# Nanobody variants against an ASCH domain protein

A strand glutamate, lying amid largely hydrophobic side chains, marked the modelled binding site on an ASCH domain-containing protein from Weeksellaceae. Variants of a nanobody were compared at this site, each against the best design so far, termed the parent sequence. All structures and outcomes came from computation, and none was measured experimentally.

Target sequence: MNYSENLKKKIDELNLSKENILYLPIARVHLRRIVDGSKTVEFRDLTDYYLKKINNYKNLQYDSTKPITHILFQGGYNADSPRVLAELKYTGAKFNANKDLPDEFIIYSKGREVIAMSLEEGEANYPNIFREAEIEGFENGDEYLALQLGRVVYTEGI

Starting nanobody: EVQLVESGGGLVQPGGSLRLSCAASGFTYTDYFDSWVRQAPGKGLEWIGRIYPSGSTSYNPSLESLVTISRDNSKNTLYLQMNSLRAEDTATYYCARLVIINGLPLGFKMYWGQGTTVTVSS

The two are predicted to dock like this:
Amino acid sequence: MNYSENLKKKIDELNLSKENILYLPIARVHLRRIVDGSKTVEFRDLTDYYLKKINNYKNLQYDSTKPITHILFQGGYNADSPRVLAELKYTGAKFNANKDLPDEFIIYSKGREVIAMSLEEGEANYPNIFREAEIEGFENGDEYLALQLGRVVYTEGI
Amino acid sequence: EVQLVESGGGLVQPGGSLRLSCAASGFTYTDYFDSWVRQAPGKGLEWIGRIYPSGSTSYNPSLESLVTISRDNSKNTLYLQMNSLRAEDTATYYCARLVIINGLPLGFKMYWGQGTTVTVSS
Repeated sequence: MNYSENLKKKIDELNLSKENILYLPIARVHLRRIVDGSKTVEFRDLTDYYLKKINNYKNLQYDSTKPITHILFQGGYNADSPRVLAELKYTGAKFNANKDLPDEFIIYSKGREVIAMSLEEGEANYPNIFREAEIEGFENGDEYLALQLGRVVYTEGI
Repeated sequence: EVQLVESGGGLVQPGGSLRLSCAASGFTYTDYFDSWVRQAPGKGLEWIGRIYPSGSTSYNPSLESLVTISRDNSKNTLYLQMNSLRAEDTATYYCARLVIINGLPLGFKMYWGQGTTVTVSS
């Protein structure tokens, strides 16, 4: 993926490197909702692929010096596809470790601390994740990775 | 080798109280949370409750008034206090520990004890 000159300039202004930026393709309708503020959380499958990318792991080596801090969203696969650069505030995950036990909710905070809590505590402390998961159609027992967005810092082709 | 060993089961009269223990050993991870689960004869597993790293607890609503979960970190021991016991509380009681490795769901592992049997009978 090639950055435009304006995007390169913005990345330099923010003092970011490629290691700080997670690239995610996204449907244009969701991209527009990120820009207008009606969507503040992006959801992905809870998979090794995304977990390794979010945590910037290489060969099971954790490197806390190169955190993912921003997400570059692209709405399509064309050279003129819209792009949005947004801050990543924190990530959450909902999963089930055993079918006979309740679902688990965790938060990865800055510094890579893990904060584990009940679903009730998760809803009280991270209400945007739970509300937007419902809007996205997630049901009881569904697993997800939740990317809580911060400010939109750059847009292109919107 | 990691181990969870339940103890404190036995025969108790209806209306009585009992405290079960779950001794943990060999764990090197710090991010974990523990559950108590029981299985009555011929029945499936029934979740009782859980204690989180913060010390907060969550309980099965049907058992909440009868049980209390606590933990003594200095002894690496989880406790289940049960009160006002009835015949339907006769079961094998298990502790389970979910260890979160690297703080990711794919890096978790659940450990179970062998169980301790509680019989509530006159």

Residues were numbered sequentially along each chain, without an antibody scheme. In the starting model that glutamate, target Glu104, formed a salt bridge with binder Arg50 and was flanked by binder Phe33 and Leu98.

## Step 1: P53T

Binder Pro53, in CDR2, grazed target Ala116. When the binder carried P53T, its predicted affinity held steady, and the parent sequence was retained. Threonine found no lasting partner, although hydrogen bonds appeared from binder Tyr52 to the target Ser118 backbone and from the binder Gly103 backbone to target Tyr57. The proline ring seemed dispensable in this background.

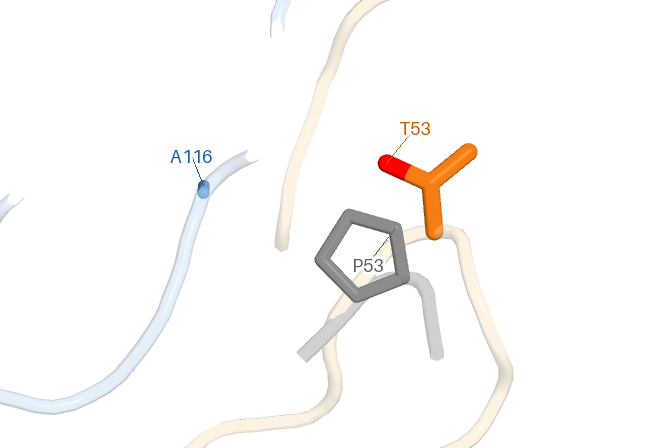
P53T beside target Ala116, with the old side chain in gray, the new one in orange and the target in blue. Each close-up shows one of several predicted models, with close polar atoms joined by dashes; the text counts only contacts that most of the models share.

## Step 2: Y52N/L104Y

Binder Tyr52 (CDR2) lay across target Ala116, Met117 and Ser118, whereas binder Leu104 (CDR3) had no consistent partner. With Y52N/L104Y in place, predicted binding was weaker, and the pair was dropped. The variant could not be placed reliably on the target. Loss of the broad ring at position 52 was a plausible cause, but neither mutation was tested alone.

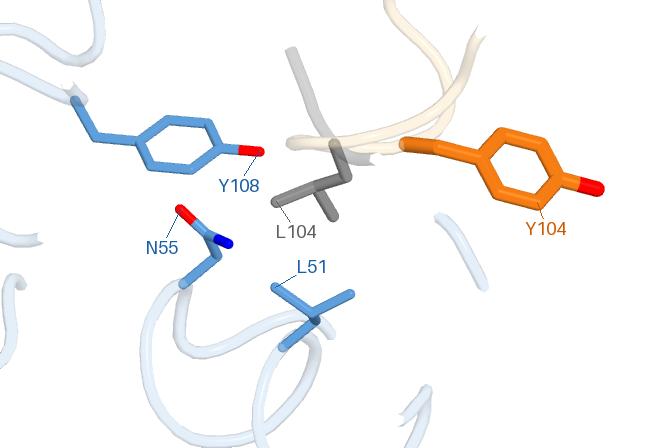
L104Y, overlaid on the parent pose, with target Leu51, Asn55 and Tyr108.

## Step 3: F33G

Binder Phe33, in CDR1, rested against target Glu104 and Ala116. The F33G form was predicted to perform better than the parent sequence and replaced it. Glycine made no stable contact, but neighbouring Tyr32 settled onto target Val114 and Ala116, while binder Leu98 lost target Ala97. Removing one of two adjacent rings may have let the other reach this hydrophobic strand.

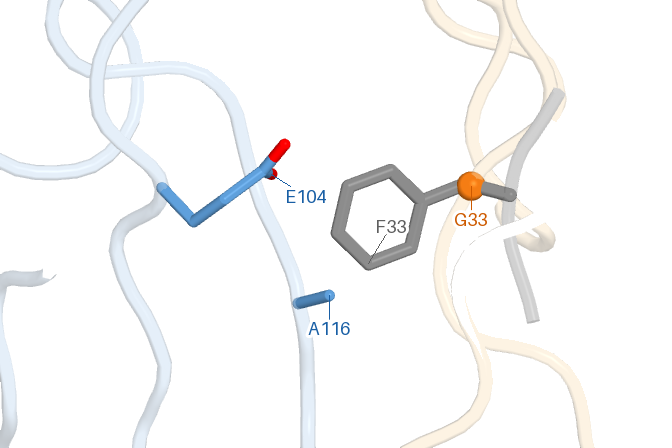
F33G with target Glu104 and Ala116.

## Step 4: Y52L

Binder Tyr52 still covered target Ala116, Met117 and Ser118. Once the binder carried Y52L, its computed affinity fell sharply, and the mutation was discarded. No dependable binding orientation emerged. Hydrophobicity alone was apparently insufficient, perhaps because a branched side chain could not reproduce the flat face or hydroxyl of tyrosine.

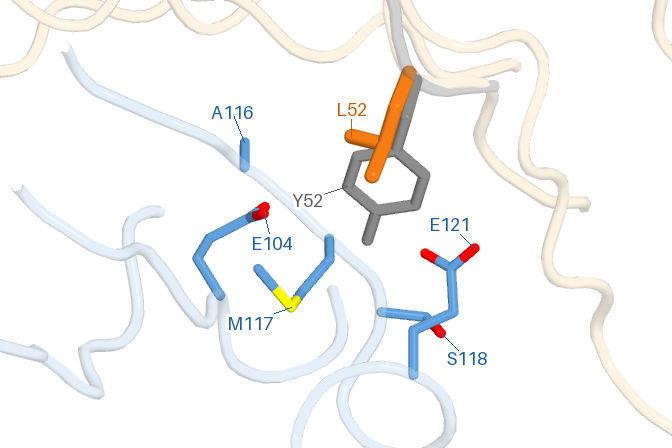
Y52L, overlaid on the parent pose, with target Glu104, Ala116, Met117, Ser118 and Glu121.

## Step 5: N102G/L104D

In CDR3, Asn102 brushed target Arg112, and Leu104 now leaned on target Tyr57 and hydrogen-bonded to it through the backbone. With N102G/L104D in place, modelled binding was weaker, so the parent sequence stood. Binder Gly102 stayed marginally in touch with target Arg112 and binder Ile100 gained target Val114, but the aspartate only skimmed target Tyr57. A short, charged side chain probably suited that ring poorly, though added flexibility from glycine could also have contributed.

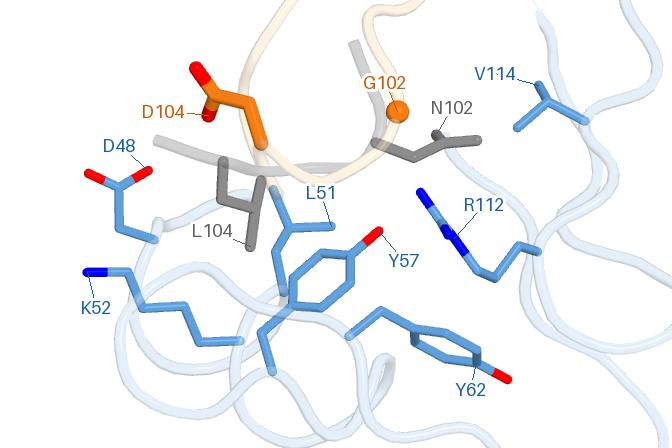
N102G/L104D with target Asp48, Leu51, Lys52, Tyr57, Tyr62, Arg112 and Val114.

## Step 6: L98M/N102W

Binder Leu98, in CDR3, abutted target Glu104, and binder Asn102 just reached target Arg112. The L98M/N102W form performed worse in the prediction and was set aside. Methionine contacted target Phe95 and Glu104, tryptophan lay against target Tyr62 and Arg112, and binder Ile100 gained target Val114. These added contacts did not explain the decline.

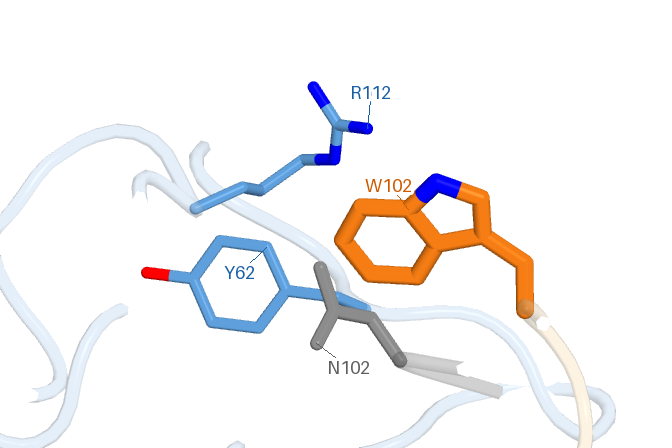
N102W with target Tyr62 and Arg112, the parent binder overlaid on the new pose.

## Step 7: R50M/G103F

Binder Arg50 (CDR2) supplied the salt bridge to target Glu104, and the backbone of binder Gly103 (CDR3) hydrogen-bonded to target Tyr57. When the binder carried R50M/G103F, its predicted affinity dropped steeply, and both mutations were rejected. The geometry of the complex was uncertain. Neutral methionine could not form the salt bridge, a likely cost, and phenylalanine may also have strained the loop.

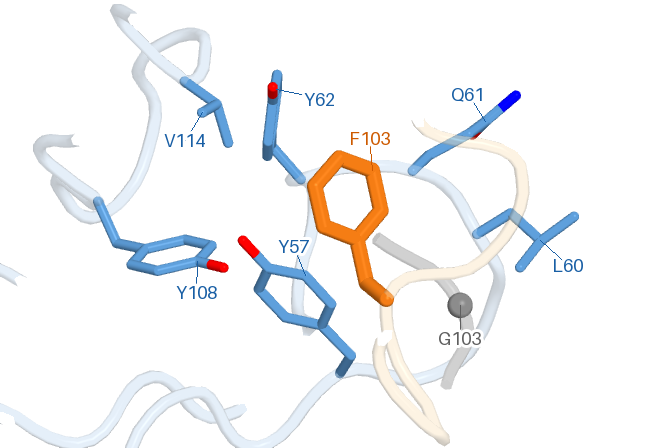
G103F with target Tyr57, Leu60, Gln61, Tyr62, Tyr108 and Val114.

## Step 8: S58K/L104P

Binder Ser58 (CDR2) lightly touched target Ser118, while binder Leu104 engaged target Tyr57 through side chain and backbone. With S58K/L104P in place, computed binding was weaker, and neither mutation was kept. Lysine formed a salt bridge with target Glu120, but proline left target Tyr57 and merely brushed Asn55. Binder Leu98 and Met110 gained target Ala97 and Leu101, respectively, and binder Tyr52 lost target Ala116. Proline, rigid and lacking an amide hydrogen, may have cost more than the new charge pair offered.

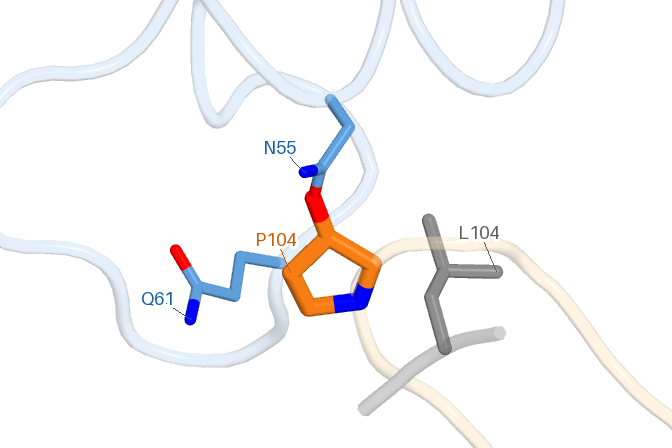
L104P with target Asn55 and Gln61, the parent binder overlaid on the new pose.

## Step 9: R50H

Binder Arg50, the charged partner of target Glu104, was next changed alone. The R50H form was predicted to perform far worse, and arginine was kept. The variant had no trustworthy placement. Histidine is shorter and mostly uncharged at neutral pH, so the result suggested, in line with the methionine variant, that this position needed a positive charge within reach of the glutamate.

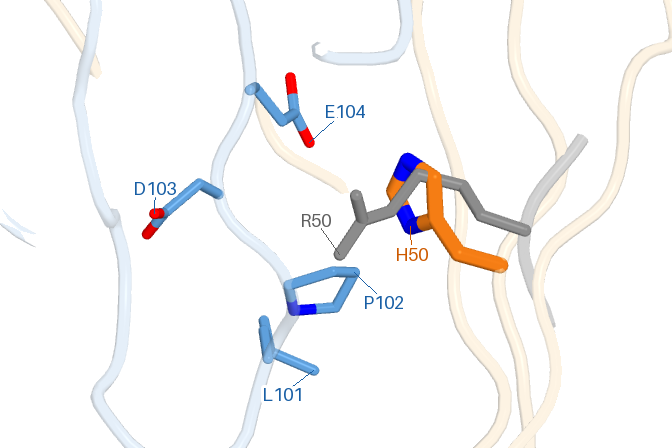
R50H with target Leu101, Pro102, Asp103 and Glu104.

## Step 10: D31N/F108W

Binder Asp31 (CDR1) had no regular partner, and binder Phe108 (CDR3) rested on target Phe95. Once the binder carried D31N/F108W, its predicted affinity rose, and this variant became the parent sequence. Asparagine remained unengaged, whereas tryptophan spanned target Phe95 and Ala97. Binder Leu106 also gained target Asp48, and binder Met110 gained target Leu101. The larger ring probably covered the hydrophobic patch more fully, although removing a negative charge at position 31 may also have mattered.

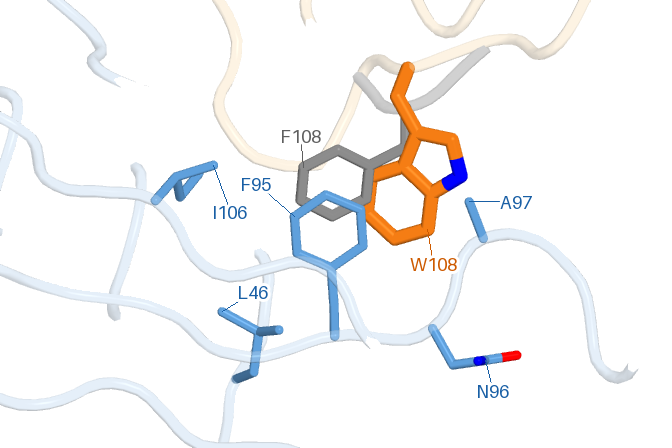
F108W with target Leu46, Phe95, Asn96, Ala97 and Ile106.

## Step 11: Y32S/G33F

Binder Tyr32 lay against target Ile106, Val114 and Ala116, while adjacent Gly33 made no persistent contact. With Y32S/G33F in place, modelled binding was stronger, and both mutations were carried forward. Serine only grazed target Ala116, but the restored phenylalanine met target Glu104, Ile106 and Ala116. Binder Asn31 reached target Val114, binder Pro53 reached target Ala116, and binder Arg50 hydrogen-bonded to the target Pro102 backbone. Binder Tyr52 lost target Ala116, and binder Pro105 lost target Leu51 and Tyr108. Together with step 3, this suggested that one ring suited these two positions better than two, preferably at 33 beside a small neighbour.

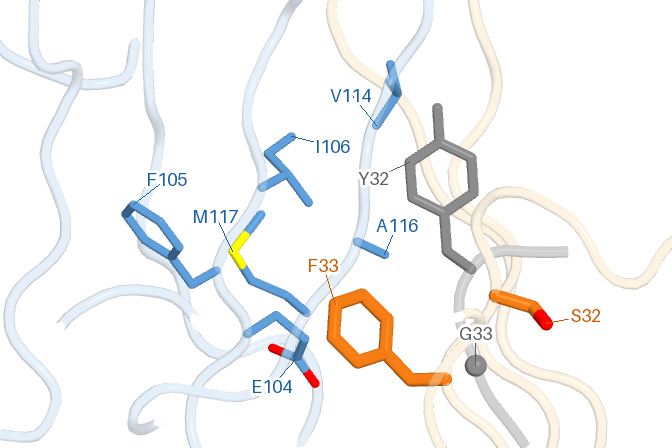
Y32S/G33F with target Glu104, Phe105, Ile106, Val114, Ala116 and Met117.

## Step 12: W108Y/M110K

In CDR3, Trp108 covered target Phe95 and Ala97, and Met110 skimmed target Ala97, Asn98 and Leu101. The W108Y/M110K form was predicted to perform on a par with the parent sequence, which was retained. Tyrosine kept both ring contacts, and lysine lay against target Ala97 and hydrogen-bonded to its backbone, while binder Asn31 lost target Val114. Gains and losses may have cancelled.

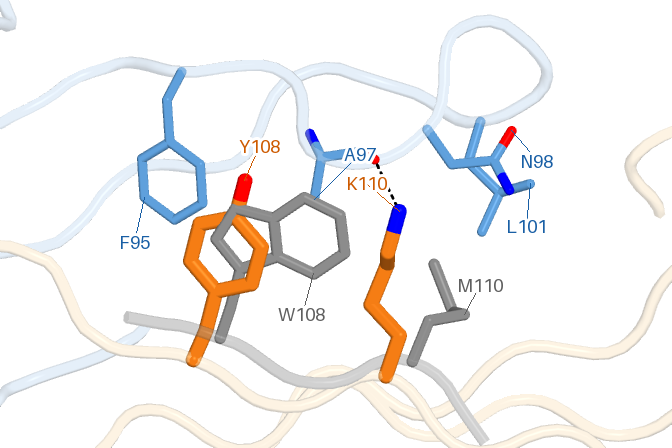
W108Y/M110K with target Phe95, Ala97, Asn98 and Leu101.

## Step 13: N31M/Y52K

Binder Asn31 contacted target Val114, and binder Tyr52 rested on target Met117 and Ser118. When the binder carried N31M/Y52K, its computed affinity fell steeply, and the pair was rejected. No reliable arrangement of the complex was obtained. Given step 4, loss of the tyrosine was the likelier cause, though a contribution from methionine could not be excluded.

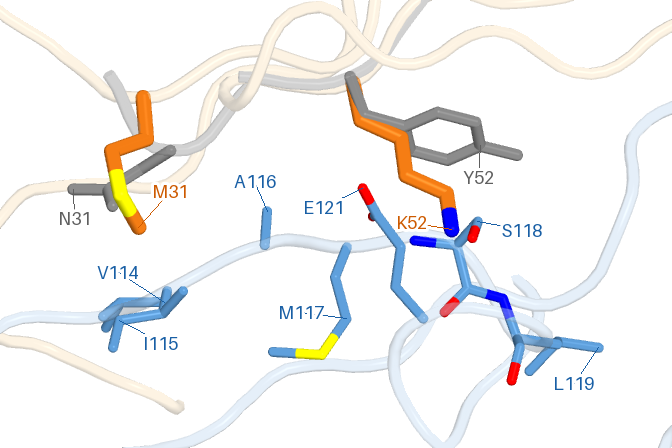
N31M/Y52K, overlaid on the parent pose, with target Val114 through Leu119 and Glu121.

## Step 14: F33R

Binder Phe33 sat against target Glu104, Ile106 and Ala116. With F33R in place, predicted binding was far weaker, so phenylalanine stayed. Arginine formed a salt bridge with target Glu104 and kept Ala116, but not Ile106. Binder Tyr52 regained target Ala116, whereas binder Asn31, Pro53 and Ser54 lost target Val114, Ala116 and Glu121, respectively. A second charge at the glutamate apparently could not replace the ring's hydrophobic fit.

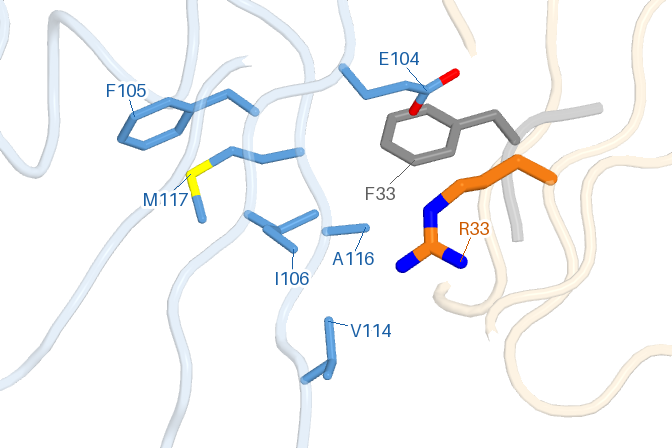
F33R with target Glu104, Phe105, Ile106, Val114, Ala116 and Met117.

## Step 15: L98Q

Binder Leu98 abutted target Ala97 and Glu104. The L98Q form performed far worse in the prediction and was discarded. Glutamine scarcely reached either residue, and binder Phe33 lost target Ile106. A polar amide was probably costly to bury here and may have loosened the surrounding packing.

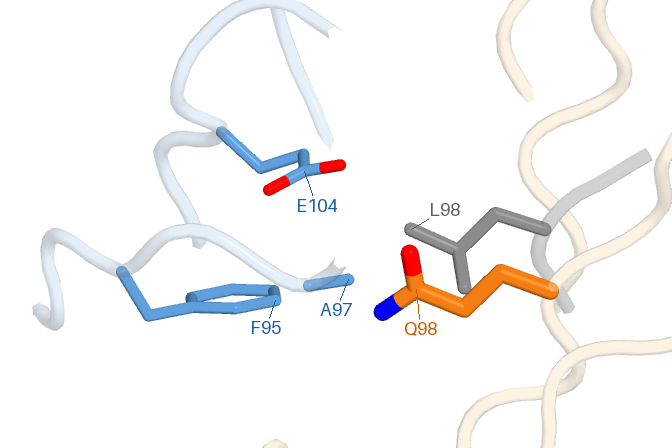
L98Q with target Phe95, Ala97 and Glu104.

## Step 16: S32Y/Y52R

Binder Ser32 brushed target Ala116, and binder Tyr52 covered target Met117 and Ser118. Once the binder carried S32Y/Y52R, its predicted affinity dropped sharply, and the parent sequence stood. The nanobody shifted on the target, bringing binder Val37 and Trp112 onto target Leu101. The new tyrosine found no stable partner, while arginine met target Ile115 and Ala116 and hydrogen-bonded to the latter's backbone. Binder Phe33, Arg50 and Pro53 lost their links to target Ile106, Pro102 and Ala116, respectively. Both the missing ring at 52 and renewed crowding in CDR1 may have contributed.

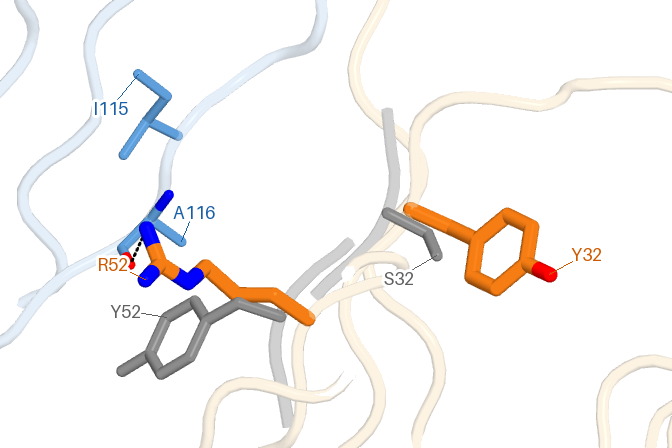
S32Y/Y52R with target Ile115 and Ala116, the parent binder overlaid on the new pose.

## D31N/Y32S/F108W and the preferences of the site

The best design was that of step 11, which differed from the start by D31N/Y32S/F108W. It ranked far above the start in the predictions, and its interface was modelled with moderate confidence.

Final nanobody: EVQLVESGGGLVQPGGSLRLSCAASGFTYTNSFDSWVRQAPGKGLEWIGRIYPSGSTSYNPSLESLVTISRDNSKNTLYLQMNSLRAEDTATYYCARLVIINGLPLGWKMYWGQGTTVTVSS

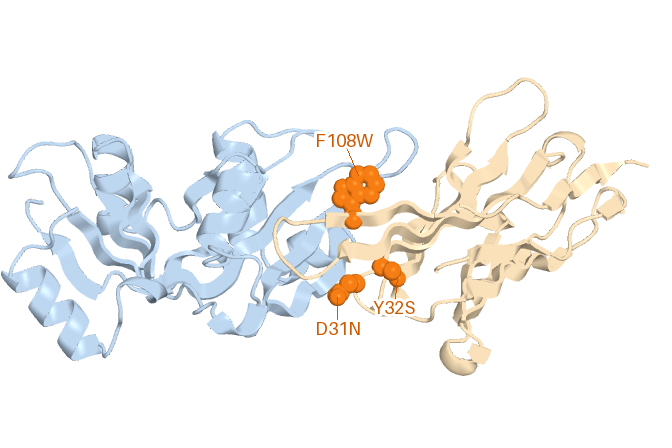
The whole final complex, with the target in pale blue, the binder in pale orange and the D31N/Y32S/F108W side chains as orange spheres.

The predictions favored a binder that met target Glu104 with arginine at position 50 and flanked it with hydrophobic Phe33 and Leu98, keeping position 32 small. They also favored tyrosine at 52 over target Met117 and Ser118, a large aromatic at 108 over target Phe95 and Ala97, and leucine at 104 against target Tyr57, although the evidence at 32, 104 and 108 came only from paired mutations. They disfavored replacing binder Arg50 or Tyr52, placing rings at both 32 and 33, and introducing charge at 33 or polarity at 98.